# Side-chain changes in an antibody Fv designed against a Rhodobacterales AIG2-like protein

Target sequence: MEALFVYGTLRASADHPMGRLLRDHARLVGRGHIRARLYVIDDPDEPGQNFYPGALPSPDPEDRVHGEVYEVVDPEAVFPAFDRYEACSPDHPEPHEFILREVPVTMEDGATLRARSYLYSWDVGDAERVTSGRYEDRAPDVR

Starting Fv: VH: QVQLVQSGAEVKKPGASVKVSCKASGYNIKRHFLHWVRQAPGQGLEWMGYIVPANGVTKYNEKFKGKATMTSDTSASTAYMELSSLRSDDTAVYYCARESRRELVLDYWGQGTTVTVSS VL: DIVMTQSPSTLSASVGDRVTITCKASQSIYGFLAWYQQKPGKAPKLLISDASKLQSGVPSRFSGSGSGTEFTLTISSLQPDDFATYFCQQYLNFPWTFGQGTKLEIK

The two are predicted to dock like this:
């Protein structure tokens, strides 16, 4: 049984092809958070044109990134597609921008589960931090 | 500006080989997969495979294994596709196209290279 | 392999018409579908990704819809620049596959 924590636009409730794929091949376990900081990543290949969430592990216990945990029923349908989308498949050159890592997830009921999540591994530099840990709370692009 | 510029048209006899080039500018060739797509005269588009310029990894449509060989030279920002043992049904326009990093689509295309195989 | 089937193969229309092109996949592709426009002697141009996401610089009269196995490309008011061949393409599974194309002609 594989558990996956999703904290961005790839949630099963999102109107996105990856979310639809996840919905068909995985079961929602619940909502929770991981000990991490959430950033708005400006795509280095398309500066100012393409933004996406990136979560980095944090030693600070007050740092939270909120998301959903899925039990992946069909790993062979899910993980290869997610790996390509996150640019960390075996064909993608290292160092990978996102890395699939196992992390503890604190569920809304207080339980702790172990789940895998695609976490950002590059230097965030001056990227905007979303202190609420919810990507929908990011500041509007005003520049 | 992202641009893919391909080598010029080729006329070949059956049994010969041809090597098509695709020079990238306006982006770092190592950060994107580069695909090859063919279009026979009056026909639709057919995916041939891709190369990962950063590490030389390739994936071929099974139909073109043994026919096509994809390579790249990152210092020249150029990808290549060689077609071997040419036959008349290899006559087509061959396109290179860049895969977007986050959308998995072919967002920029070369102008195409016409390869004509005639006896 | 996932087979992509477009309909119609040829469509005749006049400037100002609303036109719809359909693409069917042989199995669910969820929404991993792109639409391309190709004019004679030119490379294909990406119009739409993810079934409905309009690409930068593409006129708003173009729209895409659908999920699962059935997808449509719509041009709300046809312009002279829109006469071309249109291809759908799935990018869920390798080999990536294209529809056979729809040629949009002046009536």
């Amino acid at each position: 049984m594989e558990a996956l924590f999703v904290y961005g636009t790839l949630r099963a409730s999102a109107d996105h092809p990856m979310g639809r794929l996840l919905r068909d091949h995985a079961r929602l376990v619940g909502r929770g958070h991981i000990r991490a900081r959430l950033y708005v990543i400006d795509d280095p290949d398309e500066p100012g044109q393409n933004f996406y969430p990136g979560a980095l592990p944090s030693p600070d216990p007050e740092d939270r990134v909120h998301g959903e945990v899925y039990e992946v029923v069909d790993p062979e349908a899910v993980f290869p597609a997610f790996d390509r989308y996150e640019a960390c498949s075996p064909d993608h050159p290292e160092p990978h921008e996102f890395i699939l890592r196992e992390v503890p997830v604190t569920m809304e009921d207080g339980a702790t589960l172990r789940a895998r999540s695609y976490l950002y591994s590059w230097d965030v530099g001056d990227a905007e931090r979303v202190t609420s840990g919810r990507y929908e709370d990011r500041a509007p692009d005003v520049r | 500006q992202v641009q893919l510029v391909q080598s010029g048209a080729e006329v070949k006899k059956p049994g010969a080989s041809v090597k098509v080039s695709c020079k990238a500018s306006g982006y770092n060739i190592k950060r994107h997969f580069l695909h090859w797509v063919r279009q026979a005269p009056g026909q639709g588009l057919e995916w041939m495979g891709y190369i990962v310029p950063a590490n030389g990894v390739t994936k071929y449509n099974e139909k073109f294994k043994g026919k096509a060989t994809m390579t790249s030279d990152t210092s020249a920002s150029t990808a290549y596709m060689e077609l071997s043992s040419l036959r008349s049904d290899d006559t087509a326009v061959y396109y290179c196209a860049r895969e977007s990093r986050r959308e998995l689509v072919l967002d920029y295309w070369g102008q195409g290279t016409t390869v004509t195989v005639s006896s | 392999d996932i087979v992509m089937t477009q309909s119609p193969s040829t469509l005749s229309a006049s400037v100002g018409d609303r036109v719809t092109i359909t693409c069917k996949a042989s199995q669910s592709i969820y929404g991993f579908l792109a639409w391309y426009q190709q004019k004679p002697g030119k490379a294909p141009k990406l119009l739409i990704s993810d079934a409905s996401k309009l690409q930068s610089g593409v006129p708003s009269r173009f729209s895409g819809s659908g999920s699962g196995t059935e997808f449509t490309l719509t041009i709300s008011s046809l312009q002279p620049d829109d006469f071309a061949t249109y291809f759908c393409q799935q990018y869920l599974n390798f080999p990536w596959t294209f529809g056979q194309g729809t040629k949009l002609e002046i009536k």

The target was a gamma-glutamylcyclotransferase AIG2-like domain-containing protein from Rhodobacterales. Antibody residues are marked VH or VL and numbered sequentially along each chain, and unmarked residues belong to the target. All structures and binding effects described here were computed, and none was measured.

The site had three parts. An acidic patch of Asp43, Asp45, Glu46 and Glu97 faced arginines from CDR-H1 and CDR-H3. A stretch from helical Arg84 to the loop at Asp91, His92 and Pro93 met all three VH loops and CDR-L3. A helical surface from Pro17 to His25 lay against VL.

## Trial 1. VH Lys59 and VL Phe32

Taken together, asparagine in place of VH Lys59 and tryptophan in place of VL Phe32 were predicted to disfavor binding strongly. In the starting design, VH Lys59 in CDR-H2 only grazed Asp91, while VL Phe32 in CDR-L1 rested against Pro17 and Met18. The variant could not be placed reliably on the target. The larger indole may have crowded the helix, but the two mutations were not separated. The starting design remained the baseline.

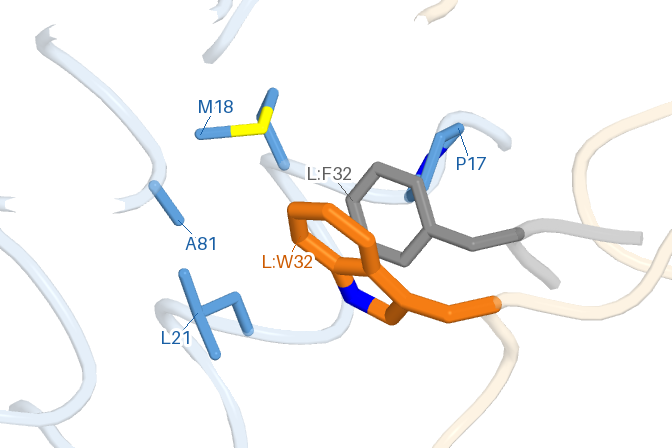
Tryptophan in place of VL Phe32, with the old side chain gray, the new one orange, and target Pro17, Met18, Leu21 and Ala81 blue. Each close-up shows one of several predicted models, with close polar atoms joined by dashes; the text counts only contacts that most of the models share.

## Trial 2. VL Phe32

With valine in place of VL Phe32, predicted binding to the target was far better. Valine made only glancing contact with Pro17 and Met18, where the ring had packed. Elsewhere, hydrogen bonds formed from VH Asn55 to the Asp91 backbone and from VL Tyr30 to Asp24. A smaller side chain against the helix may have let the rest of the Fv settle more favorably. This variant became the baseline.

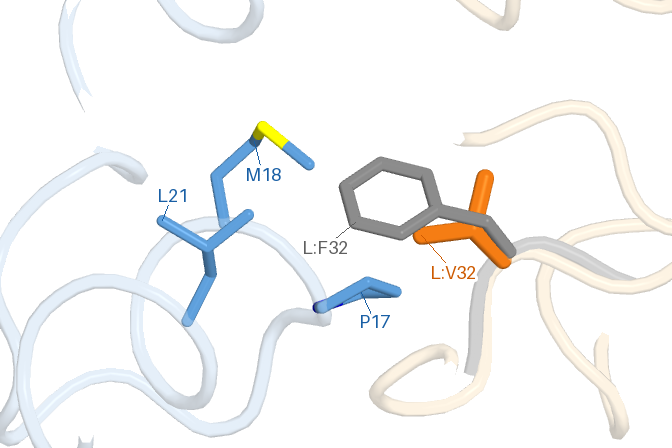
Valine in place of VL Phe32, with target Pro17, Met18 and Leu21.

## Trial 3. VH Phe33

Modelled binding with tyrosine in place of VH Phe33 was on par with that of the baseline. This CDR-H1 ring still lay against Asp91 and His92, and it added hydrogen bonds to Ser89 and the His92 backbone. VH Arg101 and VH Arg102 gained packing, while VH Arg31 lost its packing against Asp45. A hydroxyl must shed water to enter an interface, which may have offset the new bonds. The mutation was not kept.

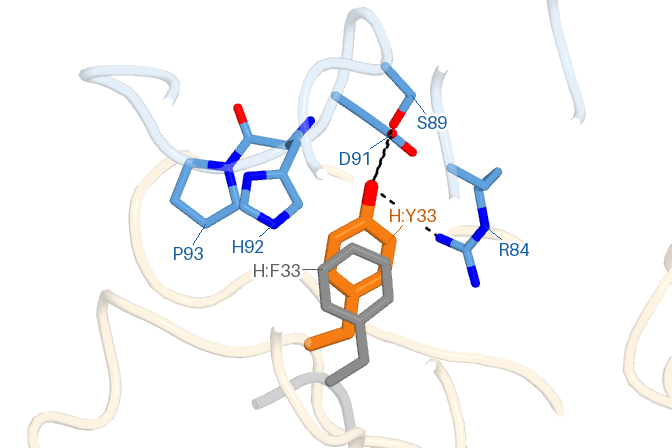
Tyrosine in place of VH Phe33, with target Ser89, Asp91 and His92.

## Trial 4. VL Val32 and VL Gln55

As a pair, phenylalanine in place of VL Val32 and arginine in place of VL Gln55 appeared to disfavor binding in the model. Neither residue at VL position 55, in CDR-L2, made steady contact with the target. The restored ring pressed against Pro17, Met18 and Leu21, while VH Asn55 and VH Arg102 lost their hydrogen bonds to the backbones of Asp91 and Tyr85. This fitted the idea that bulk at VL position 32 cost contacts elsewhere, although the arginine may also have mattered. The baseline was unchanged.

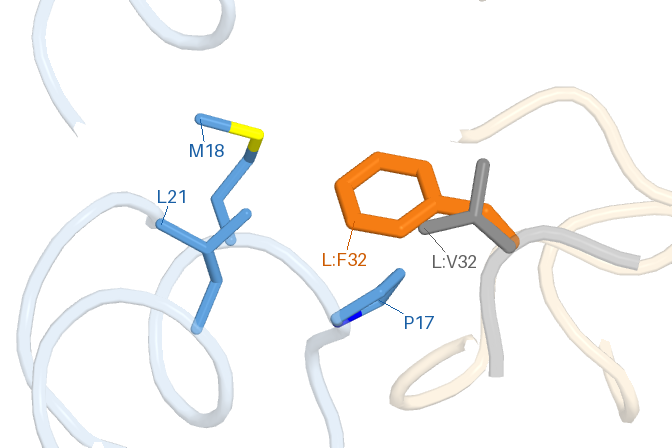
Phenylalanine in place of VL Val32, with target Pro17, Met18 and Leu21.

## Trial 5. VH Arg101

With isoleucine in place of VH Arg101, computed binding was worse. This CDR-H3 arginine had formed salt bridges with Asp43, Asp45 and Glu97, whereas isoleucine kept only the packing against Asp45. The VH Asn55 hydrogen bond also disappeared. New contacts elsewhere with Tyr85 and Phe98 apparently could not make up for removing a positive charge from a cluster of carboxylates. The arginine was retained.

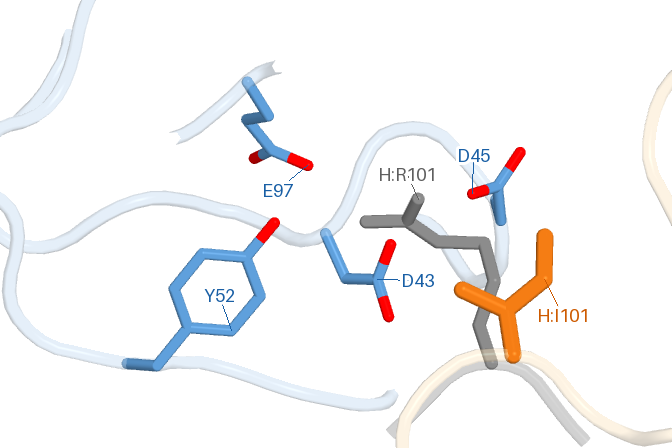
Isoleucine in place of VH Arg101, with target Asp43, Asp45, Tyr52 and Glu97.

## Trial 6. VH Arg101 and VL Tyr30

Predicted binding with asparagine in place of VH Arg101 and leucine in place of VL Tyr30 was far worse than that of the baseline. No dependable structure of the complex emerged. VL Tyr30 in CDR-L1 had lain along Arg20, Leu21 and Asp24 and hydrogen-bonded to Asp24 and His25. A leucine side chain cannot form those bonds, and neutral asparagine cannot replace the arginine's salt bridges. Weakening two separate regions at once probably explained the result, though each mutation's share was unknown. Both were discarded.

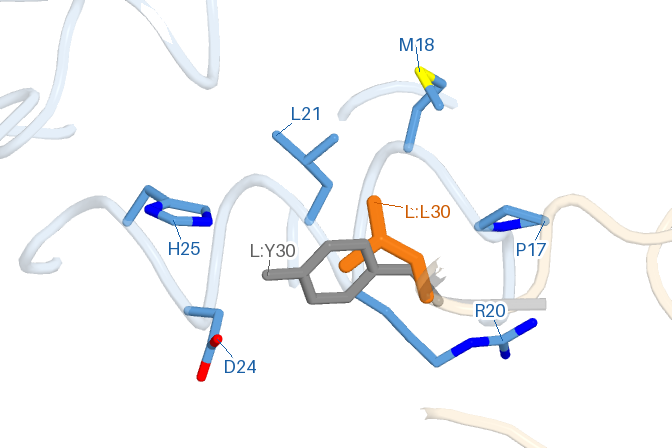
Leucine in place of VL Tyr30, overlaid on the earlier design's pose, with target Arg20, Leu21, Asp24 and His25.

## Trial 7. VH Glu99

Taken on its own, phenylalanine in place of VH Glu99 was predicted to disfavor binding strongly. The CDR-H3 glutamate had formed a salt bridge with Arg84, and the variant had no well-defined position on the target. Beyond removing the charge, a bulky nonpolar ring may have fitted poorly in this polar spot or distorted the loop. The glutamate stayed.

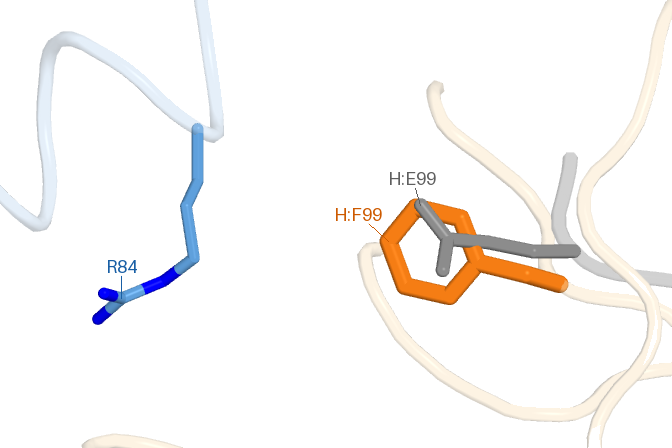
Phenylalanine in place of VH Glu99, with target Arg84.

## Trial 8. VH Phe33

With tryptophan in place of VH Phe33, modelled binding was worse. The indole met Asp91 and His92 as the phenyl ring had, and the only contact lost was the distant hydrogen bond between VL Tyr30 and Asp24. The contacts did not clearly explain the decline, although the larger ring may have been an awkward fit. The mutation was dropped.

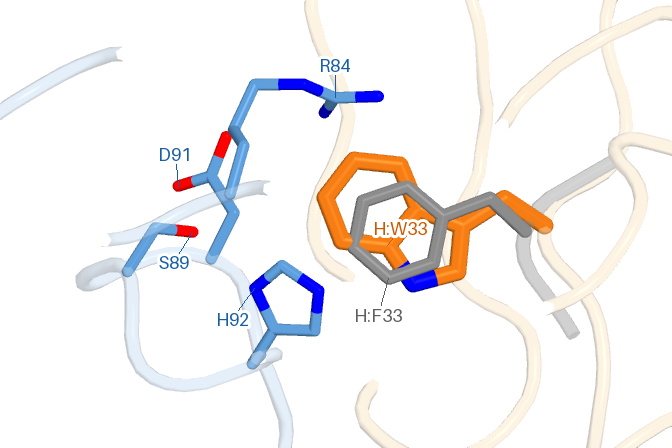
Tryptophan in place of VH Phe33, with target Arg84, Ser89, Asp91 and His92.

## Trial 9. VH Tyr50 and VL Phe94

Computed binding with arginine in place of VH Tyr50 and tyrosine in place of VL Phe94 was about level with that of the baseline. In CDR-H2, the arginine exchanged a hydrogen bond to Asp91 for a salt bridge. In CDR-L3, the tyrosine lost steady contact with Arg84, which instead bonded to the backbone of VL Leu92. VH Phe33 no longer packed against Asp91, and VL Tyr30 lost its bond to Asp24. Gains and losses may have cancelled, and neither mutation was carried forward.

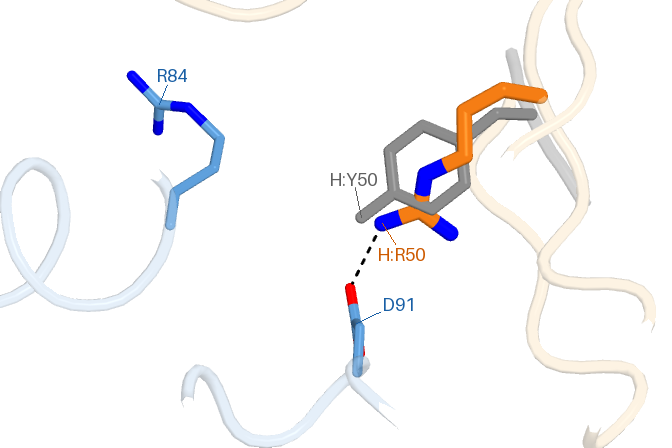
Arginine in place of VH Tyr50, with target Arg84 and Asp91.

## Trial 10. VH Phe33 and VH Ala54

In combination, leucine in place of VH Phe33 and leucine in place of VH Ala54 appeared to weaken predicted binding. VH Leu33 touched His92 and Pro93 rather than Asp91 and His92, while VH Leu54 in CDR-H2 stayed on Pro93. VH Asn55 and VH Val57 both lost their contacts with Asp91, although VH Val52 gained one. The pair may have shifted CDR-H2 unfavorably along the target loop, but neither mutation could be blamed alone. The baseline stood.

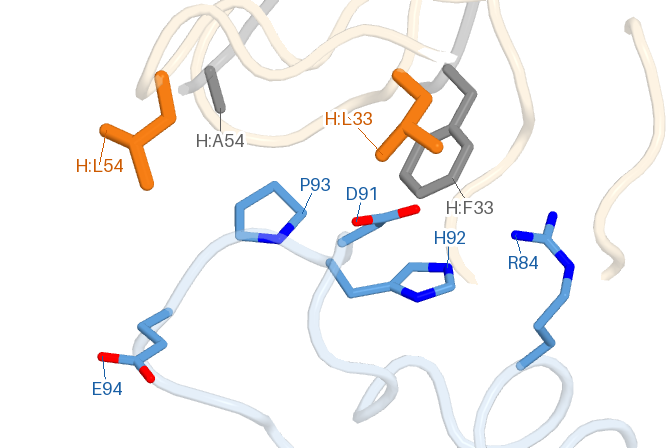
Leucines in place of VH Phe33 and VH Ala54, with target Asp91, His92, Pro93 and Glu94.

## Trial 11. VH Ala54 and VH Arg101

With phenylalanine in place of VH Ala54 and isoleucine in place of VH Arg101, predicted binding was far worse. The salt bridges to Asp43, Asp45 and Glu97 were again lost, and the new ring found no partner beyond Pro93. VH Asn55 and VH Val57 released Asp91, and VH Arg102 lost its bond to the Tyr85 backbone. The decline exceeded that for isoleucine alone in trial 5, suggesting that bulk at VH position 54 added a cost. Neither mutation was kept.

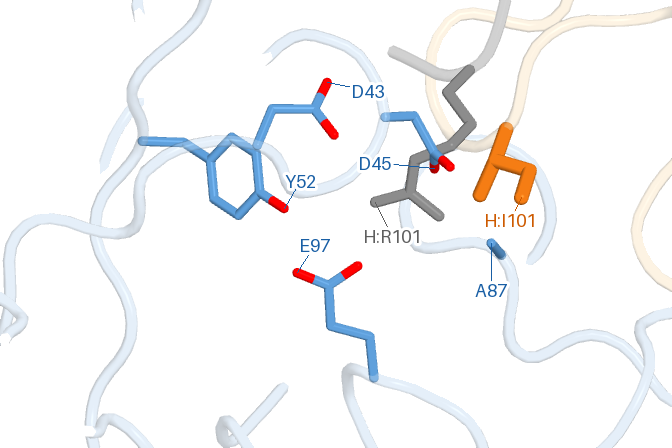
Isoleucine in place of VH Arg101, with target Asp43, Asp45, Tyr52, Ala87 and Glu97.

## Trial 12. VH Lys30 and VH His32

Modelled binding with glutamate in place of VH Lys30 and phenylalanine in place of VH His32 was better than that of the baseline. Both positions lay in CDR-H1. The histidine had only brushed Asp45, whereas phenylalanine packed against Asp45 and Glu46, whose methylene groups offer some nonpolar surface. VH position 30 made no steady target contact before or after. The added packing was a plausible cause, but an effect of the charge reversal could not be excluded. Both mutations entered the baseline.

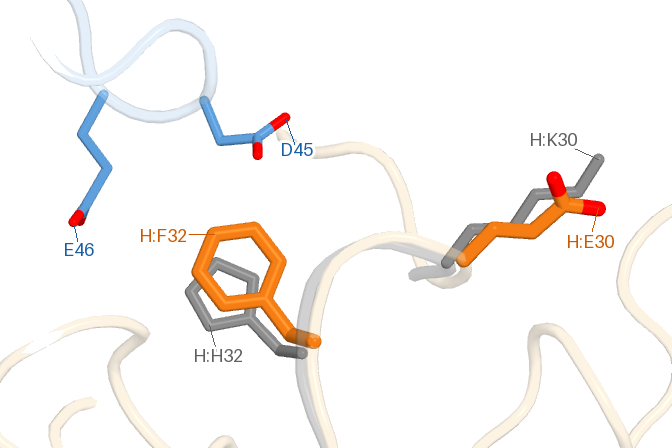
Phenylalanine in place of VH His32 and glutamate in place of VH Lys30, with target Asp45 and Glu46.

## Trial 13. VH Phe32

Taken on its own, tyrosine in place of VH Phe32 appeared to be binding-neutral in the model. Packing against Asp45 and Glu46 gave way to a hydrogen bond with the Asp45 backbone, apparently an even exchange. Phenylalanine was retained.

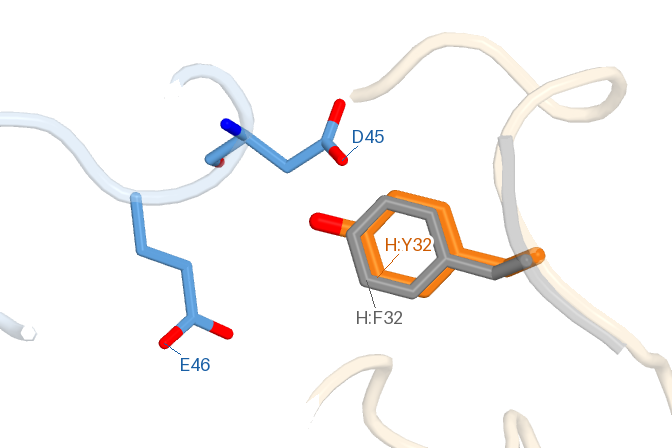
Tyrosine in place of VH Phe32, with target Asp45 and Glu46.

## Trial 14. VH Leu104 and VL Phe94

With asparagine in place of VH Leu104 and tyrosine in place of VL Phe94, computed binding was essentially unaffected. Both original residues, in CDR-H3 and CDR-L3, had packed against Arg84, and their replacements scarcely reached it. Arg84 lost its salt bridge with VH Glu99 and gained a hydrogen bond to the VL Leu92 backbone. Its partners thus seemed exchangeable, suggesting that the decline in trial 7 involved more than a lost salt bridge. Neither mutation was adopted.

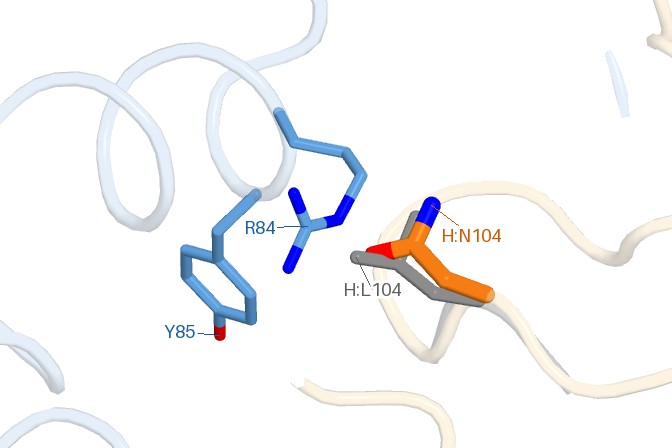
Asparagine in place of VH Leu104, with target Arg84 and Tyr85.

## Final design and interface preferences

The best design came from trial 12 and was predicted to bind far better than the starting Fv. It carried valine in place of VL Phe32, glutamate in place of VH Lys30 and phenylalanine in place of VH His32.

Final Fv: VH: QVQLVQSGAEVKKPGASVKVSCKASGYNIERFFLHWVRQAPGQGLEWMGYIVPANGVTKYNEKFKGKATMTSDTSASTAYMELSSLRSDDTAVYYCARESRRELVLDYWGQGTTVTVSS VL: DIVMTQSPSTLSASVGDRVTITCKASQSIYGVLAWYQQKPGKAPKLLISDASKLQSGVPSRFSGSGSGTEFTLTISSLQPDDFATYFCQQYLNFPWTFGQGTKLEIK

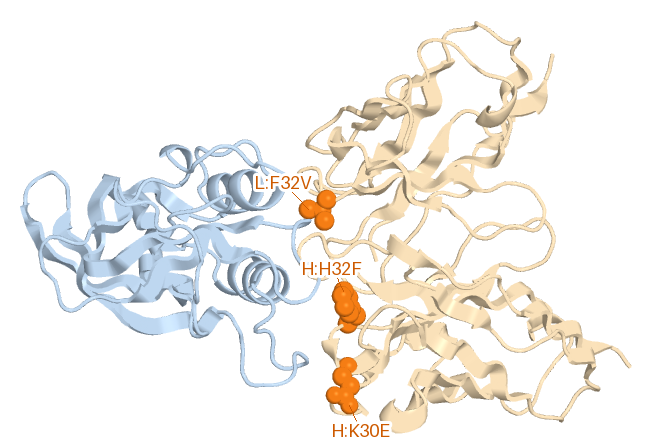
The final complex, with the target pale blue, the Fv pale orange and the side chains changed from the start as orange spheres.

At the acidic patch, the predictions favored keeping the positive charge of VH Arg101. VH Arg31, VH Arg98 and VH Arg102 supplied further salt bridges but were never varied. Beside Asp45 and Glu46, phenylalanine and tyrosine served about equally at VH position 32, both tested only with VH Glu30. Along the loop from Asp91 to Pro93, the favored arrangement was phenylalanine or tyrosine at VH position 33, a small VH Ala54, and a hydrogen bond from VH Asn55. Against the helix from Pro17 to His25, it was a compact VL Val32 beside the hydrogen-bonding ring of VL Tyr30.

The predictions argued against neutral replacements for VH Arg101, aromatic rings at VL position 32 or VH position 99, tryptophan at VH position 33 and, on evidence from paired mutations only, bulk at VH position 54. Overall, they favored side chains that matched the target's charge and left contacts elsewhere intact, even at the price of less local packing.